Researcher: The target is a DNA-binding protein from Chromobacterium.

Target sequence: MTYPTKCQYTVRPTLSTDEFAKAVGLRSPSIRKSYSRKGHALGIQPIKLPNGKLRWPLDKIEQLLTGAQQ

Starting nanobody, numbered sequentially along the chain: QVQLQESGGGLVQAGGSLRLSCAASGSISSYLSTGWYRQAPGKEREFVAAIKRDGETKYADSVKGRFTISRDNAKNTVYLQMNSLKPEDTAVYYCAVFESRYSLIAYWGQGTQVTVSS

Predicted complex (target, then binder):
Amino acid sequence: MTYPTKCQYTVRPTLSTDEFAKAVGLRSPSIRKSYSRKGHALGIQPIKLPNGKLRWPLDKIEQLLTGAQQ
Amino acid sequence: QVQLQESGGGLVQAGGSLRLSCAASGSISSYLSTGWYRQAPGKEREFVAAIKRDGETKYADSVKGRFTISRDNAKNTVYLQMNSLKPEDTAVYYCAVFESRYSLIAYWGQGTQVTVSS
Repeated sequence: MTYPTKCQYTVRPTLSTDEFAKAVGLRSPSIRKSYSRKGHALGIQPIKLPNGKLRWPLDKIEQLLTGAQQ
Repeated sequence: QVQLQESGGGLVQAGGSLRLSCAASGSISSYLSTGWYRQAPGKEREFVAAIKRDGETKYADSVKGRFTISRDNAKNTVYLQMNSLKPEDTAVYYCAVFESRYSLIAYWGQGTQVTVSS
């Protein structure tokens, strides 16, 4: 008997605004202000959840920090 | 935890050169990336240059050919040689180390001011 195959989503890690700010050496209010004005911060666009919380994609943050960002 | 201290900033005329140093309180060679970032008044912090654990280097297009990042692992120090400086290079320059194996870990220096006068 085989186990049923689960549908697996590729979960892309995300950071909270506080975690993102800490990673890039900024304060959370600075990130929130940039998002409010421009819809992004440091050229990174977050995912807005239905509850209004922002999730910042880790892969984009790593690309920025390592110089791989286009 | 690693502490980072930048030095070598100052006032220089356009066309001049400066060499920035980033001294770390411990080994930085095992981190994924060590780099330089800058922030001018009223602008967002931007990437300048990085050197990765394997020695690969990356540069922002605006500094390619003018800036060179290097690392001295024995001294736990990263350098930024800045040549052909322009007024638009005026900013506070920060060094940082990053690791992202299980969570993003980042340590930032306090910054050193670079001012390029025309």

Modeller: All structures and binding outcomes here are computed, not measured.

Researcher: Determine whether binding rises after editing the binder from K to N at position 58 and S to R at position 100.

Modeller: Yes, it is predicted to rise, and this mutant becomes the incumbent. In CDR2, N58 keeps lysine's contact with target G67 and adds a hydrogen bond to the backbone of T66. In CDR3, S100 hydrogen-bonds to target E62, whereas the longer, positive R100 forms salt bridges with D59 and E62 and lies against L58. Either edit could be responsible.

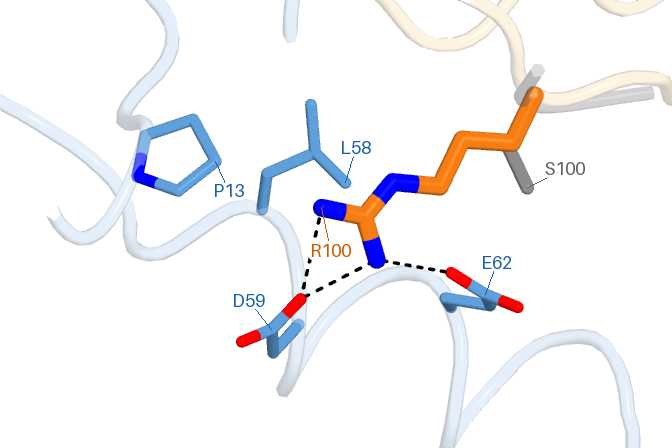
S to R at position 100 near target L58, D59 and E62, with the old side chain gray, the new one orange and target residues blue. Dashes in these pictures mark polar contacts in a single prediction; the text goes by what most predictions agree on, which may be fewer bonds.

Researcher: Are Y to P at position 102 and S to T at position 103 likely to hurt the interaction?

Modeller: Yes, they are predicted to hurt it. CDR3 position 102 has no lasting target contact either way. S103 grazes target L15 and L58, T103 doesn't, and binder L104 loses target L65. Altered loop shape is a possible cause.

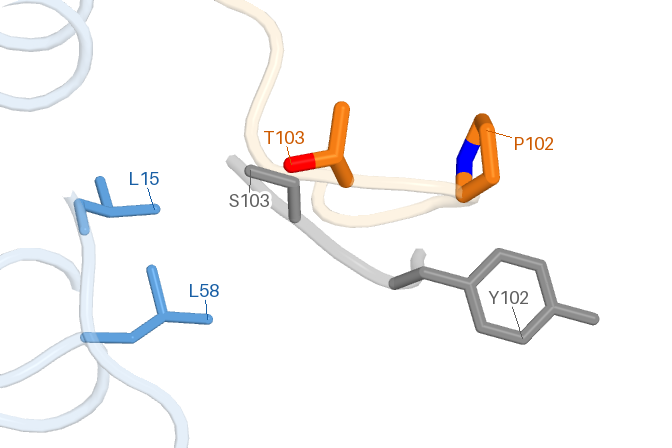
Y to P at position 102 and S to T at position 103, near target L15 and L58.

Researcher: After A to I at position 50 and R to K at position 100, does binding go down?

Modeller: Yes, predicted binding drops steeply, and no reliable pose emerges. The small A50 in CDR2 sits against target T66, where isoleucine may not fit. Lysine keeps the charge of R100 but may bridge the target's acidic side chains less well.

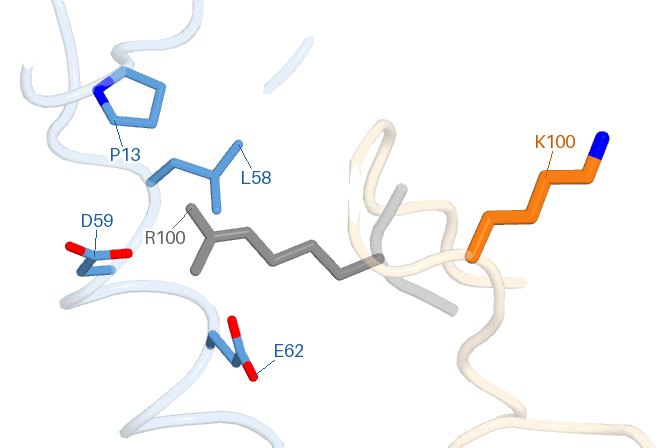
R to K at position 100, laid onto the incumbent's pose near target L58, D59 and E62.

Researcher: Say whether A to W at position 50 with N to G at position 58 raises binding.

Modeller: It doesn't; modelled binding is far lower, with the binder's placement uncertain. Tryptophan puts a large ring where alanine meets target T66, and glycine removes the side chain that bonds to that residue's backbone. Crowding and the missing bond could both contribute.

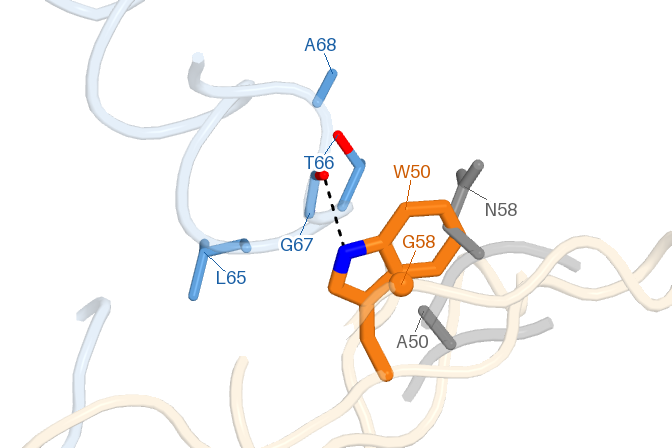
A to W at position 50 and N to G at position 58, near target L65, T66 and G67.

Researcher: Is F to Q at position 98, with A to S at position 106, bad news for binding?

Modeller: Yes, predicted binding suffers badly, leaving no trustworthy pose. In the incumbent's CDR3, F98 rests on target E62, L65 and T66, and A106 on A23. Both edits put polar groups against partly nonpolar surface, which may cost them water without supplying a new partner.

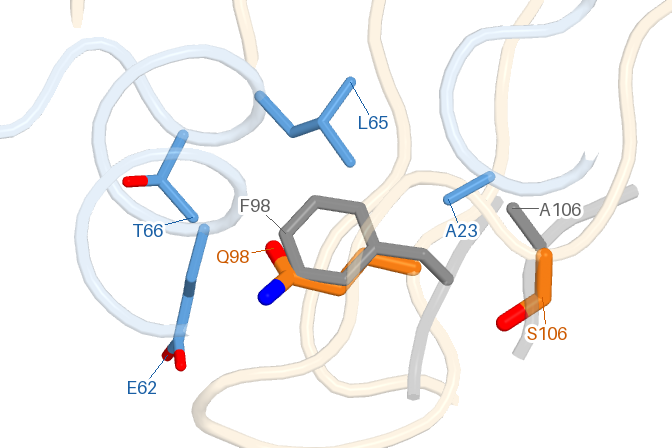
F to Q at position 98 and A to S at position 106, laid onto the incumbent's pose near target A23, E62, L65 and T66.

Researcher: Do R to V at position 100 and L to K at position 104 make the binder bind better?

Modeller: No, it is predicted to bind far worse. V100 still touches target L58 but cannot form salt bridges. K104 leaves leucine's hydrophobic patch of target A23, I61 and L65 for L15 and a salt bridge with E19, apparently a poor trade. The binder's framework residues E44 and R45 also lose bonds to the target backbone.

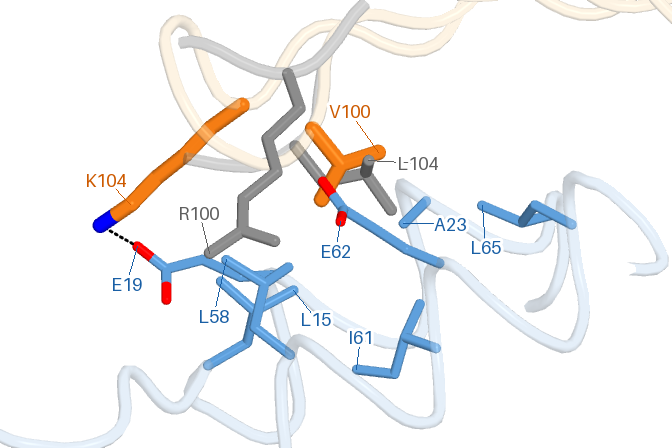
R to V at position 100 and L to K at position 104, near target L15, E19, L58, E62 and L65.

Researcher: Determine whether binding rises after N to Y at position 58 and Y to E at position 102.

Modeller: No, it falls sharply in the prediction. Y58 lies against target G67 and A68 but gives up the bond to the T66 backbone. E102 finds no partner, though its negative charge may be unwelcome near an acidic surface. Binder F98 also loses target T66, and R100 loses its bridge to D59.

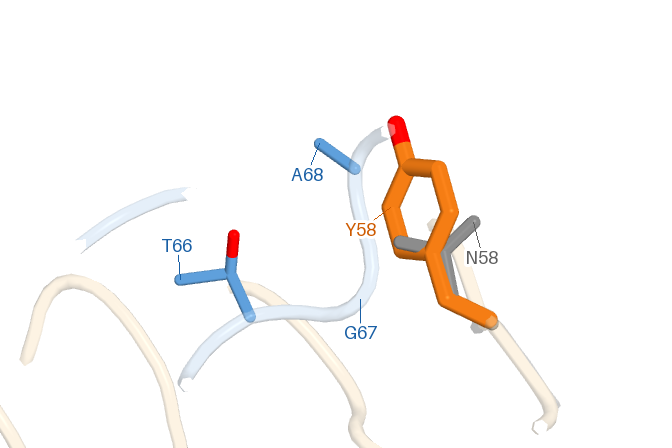
N to Y at position 58, near target T66, G67 and A68.

Researcher: Are L to N at position 32 and A to D at position 106 likely to hurt the interaction?

Modeller: Yes, severe harm is predicted, with no dependable pose. L32 in CDR1 only brushes target E62, so there is little direct contact to lose. Aspartate at 106 would press a charge against target A23, which seems the likelier problem, though the edits aren't separated.

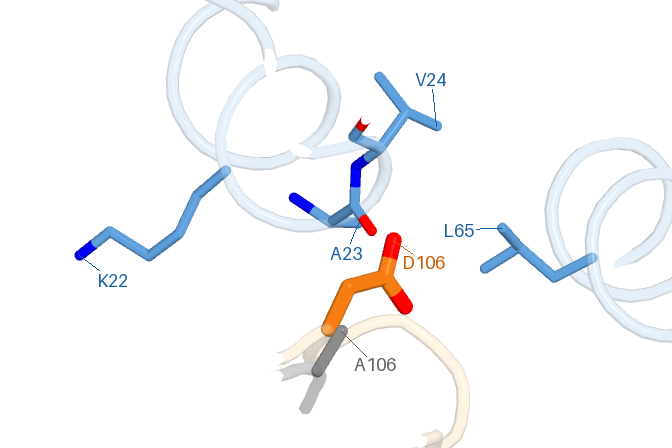
A to D at position 106, laid onto the incumbent's pose near target K22, A23 and V24.

Researcher: After F to L at position 98 and A to G at position 106, does binding go down?

Modeller: No, predicted binding goes up instead, and this mutant is the new incumbent. L98 keeps target L65 but gives up E62 and T66. G106 only skims target K22 and A23, and binder L104 loses L65. These losses don't explain the gain; perhaps smaller residues let CDR3 settle more comfortably.

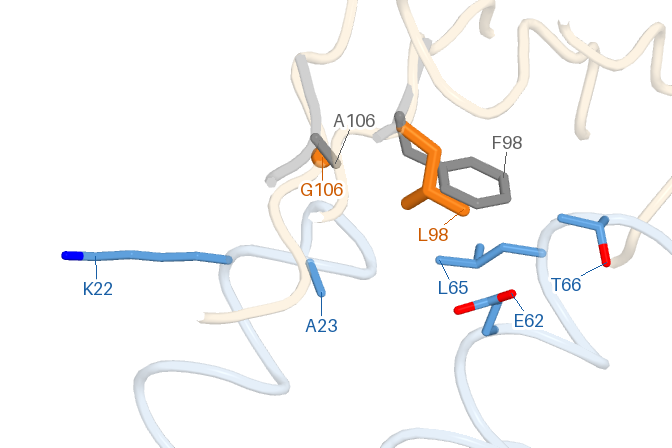
F to L at position 98 and A to G at position 106, near target K22, A23, E62, L65 and T66.

Researcher: Say whether L to Y at position 32 with S to T at position 103 raises binding.

Modeller: It doesn't; predicted binding is roughly flat, so the incumbent stays. L32 now rests against target E62, and tyrosine adds a hydrogen bond to it. However, binder R100 loses target L58, possibly offsetting that. T103 remains peripheral, just grazing target L15.

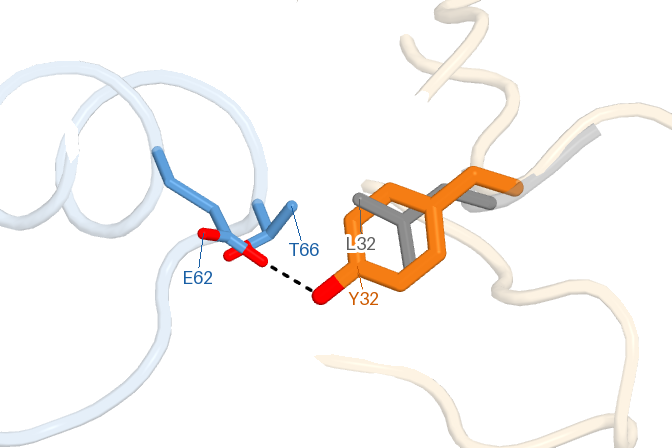
L to Y at position 32, near target E62 and T66.

Researcher: Is R to Y at position 100, with L to K at position 104, bad news for binding?

Modeller: Yes, modelled binding suffers greatly. Y100 touches target L58 and hydrogen-bonds to E62, but the salt bridge is gone. L104 nestles against target L58, I61 and E62, whereas K104 holds no stable contact. Binder L32, E44 and L98 lose contacts too, suggesting wider loosening.

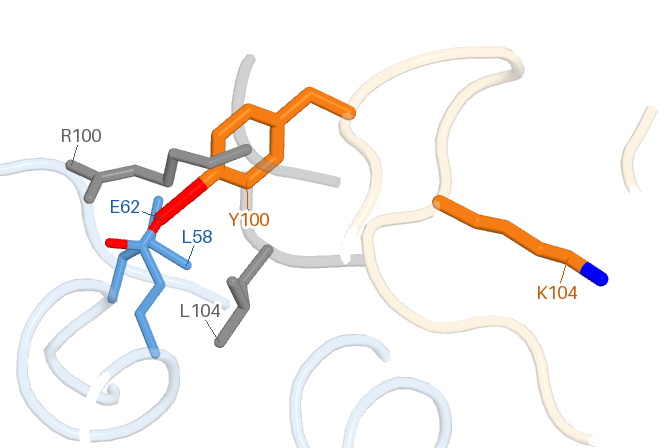
R to Y at position 100 and L to K at position 104 near target L58 and E62, with the old binder laid onto the new pose.

Researcher: Do L to Y at position 32 and T to A at position 34 make the binder bind better?

Modeller: No, predicted binding stays about the same. Y32 again hydrogen-bonds to target E62, while CDR1 position 34 makes no lasting contact with either side chain. An exposed hydrogen bond competes with water, so it may add little.

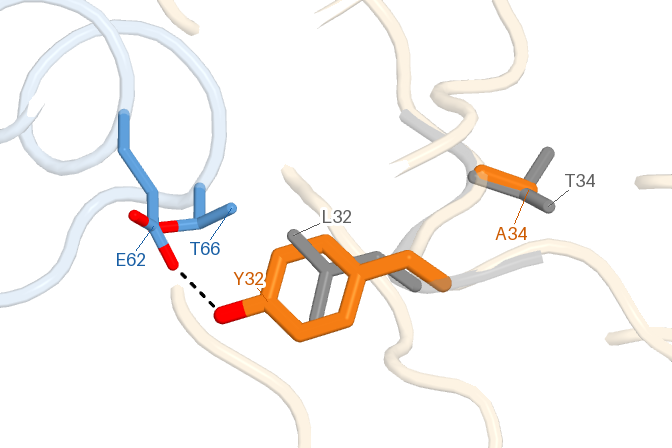
L to Y at position 32 and T to A at position 34, with target E62 and T66.

Researcher: Determine whether binding rises after A to D at position 50 and L to F at position 104.

Modeller: No, it is predicted to fall steeply, and the pose is unresolved. Aspartate brings charge and bulk against target T66. Phenylalanine stays hydrophobic, but its flat ring may not fit against target L58 and I61 as leucine does.

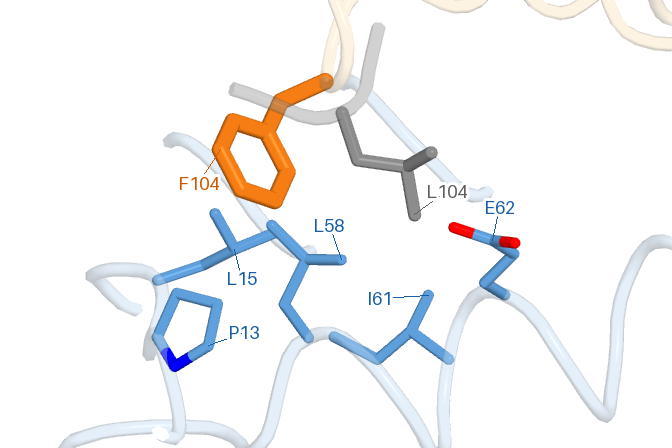
L to F at position 104, laid onto the incumbent's pose near target L58, I61 and E62.

Researcher: Are L to A at position 32 and L to W at position 104 likely to hurt the interaction?

Modeller: Yes, a large loss is predicted. A32 no longer reaches target E62. W104 touches target L58 and hydrogen-bonds to E62 but misses I61, and binder R100 loses L58. The bulky ring may fit the hydrophobic patch poorly.

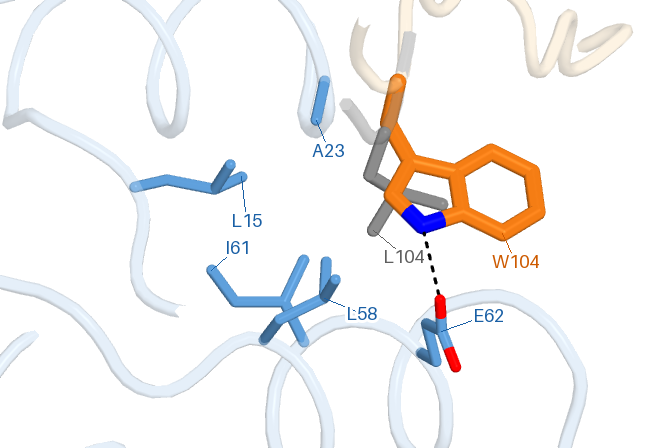
L to W at position 104, near target L58, I61 and E62.

Researcher: After L to V at position 98 and L to A at position 104, does binding go down?

Modeller: Yes, predicted binding goes far down. V98 still meets target L65, but A104 keeps only L58, losing I61 and E62, and binder R100 loses L58. New contacts from binder L32 to target T66 and binder E44 to target S34 don't compensate. Alanine probably leaves the patch underfilled.

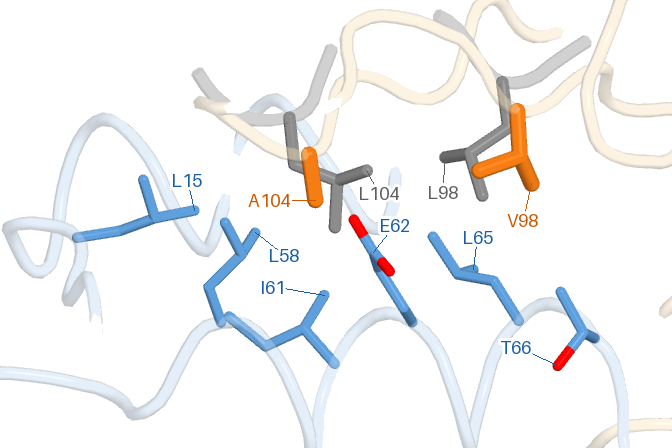
L to V at position 98 and L to A at position 104, near target L58, I61, E62 and L65.

Researcher: Say whether Y to P at position 102 with S to T at position 103 raises binding in the present incumbent.

Modeller: It doesn't; modelled binding is about level. P102 stays off the target, T103 brushes target L15, E19 and L58 as serine does, and binder E44 gains a bond to target S34. The same pair hurts the earlier incumbent, so its effect seems to depend on the rest of CDR3.

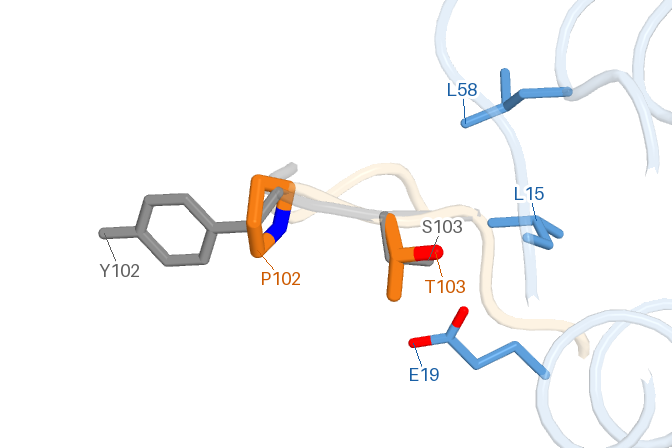
Y to P at position 102 and S to T at position 103, near target L15, E19 and L58.

Researcher: Is L to Y at position 32, with Y to P at position 102, bad news for binding?

Modeller: No, the prediction is roughly neutral. Y32 adds its bond to target E62, binder R100 shifts its packing from target L58 to E62, and position 102 stays clear. Contacts seem to be rearranged without net benefit.

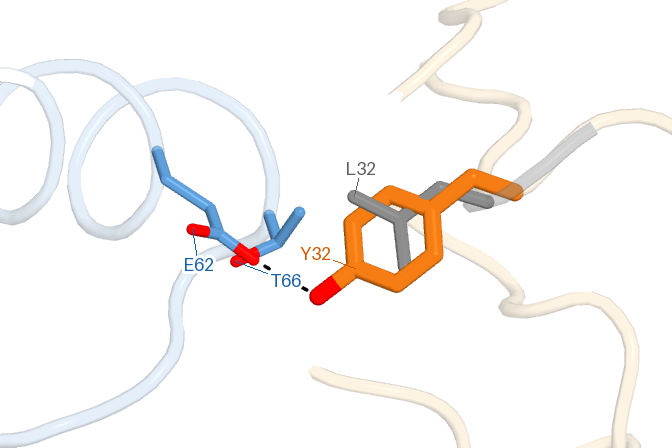
L to Y at position 32, beside target E62 and T66.

Researcher: Do L to Y at position 32 and S to P at position 103 make the binder bind better?

Modeller: No, predicted binding hardly changes. Y32 bonds to target E62 and P103 settles against E19, but binder R100 loses target L58 and binder L104 loses E62. Gains and losses may cancel.

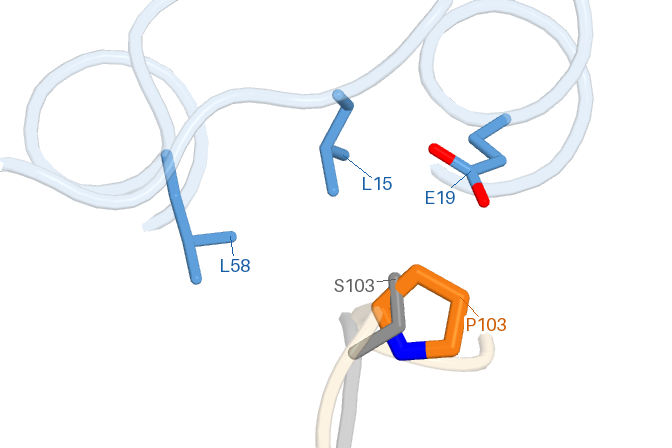
S to P at position 103, near target L15, E19 and L58.

Researcher: Which design is best overall?

Modeller: The incumbent carrying N58, L98, R100 and G106. It is predicted to bind far better than the start, with a confidently modelled interface.

Final sequence: QVQLQESGGGLVQAGGSLRLSCAASGSISSYLSTGWYRQAPGKEREFVAAIKRDGETNYADSVKGRFTISRDNAKNTVYLQMNSLKPEDTAVYYCAVLERRYSLIGYWGQGTQVTVSS

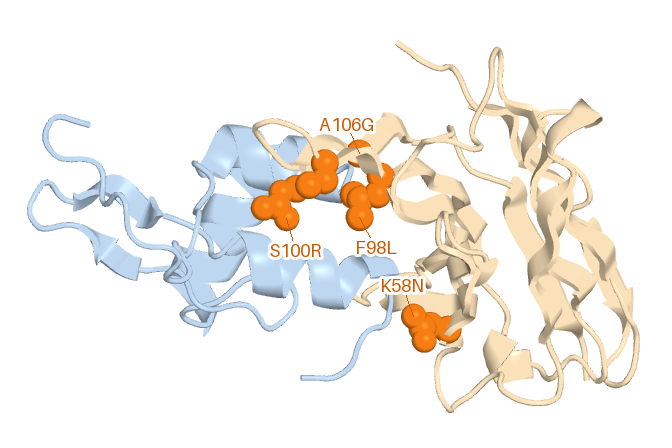
The final complex, with the target pale blue, the binder pale orange and side chains that differ from the start as orange spheres.

Researcher: What does this target want from a binder?

Modeller: The predictions favor covering the target's helix from L58 to T66. On the binder, that means arginine at 100 for target E62, leucine at 104 for L58 and I61, leucine at 98 for L65, and asparagine at 58 for the T66 backbone, with small residues at 50 and 106.

The unedited framework carries much of the rest. Binder Y37 and F47 meet target L65, R45 and W108 bond to the backbone from A23 to G25, and E44 pairs with K38.

The predictions disfavor bulk or charge at binder position 50, polar side chains at 98 and 106, and replacing R100 or L104. Tyrosine at 32 and the edits at 34, 102 and 103 offer no gain. Since every mutant pairs two edits, these single-position preferences remain inferences.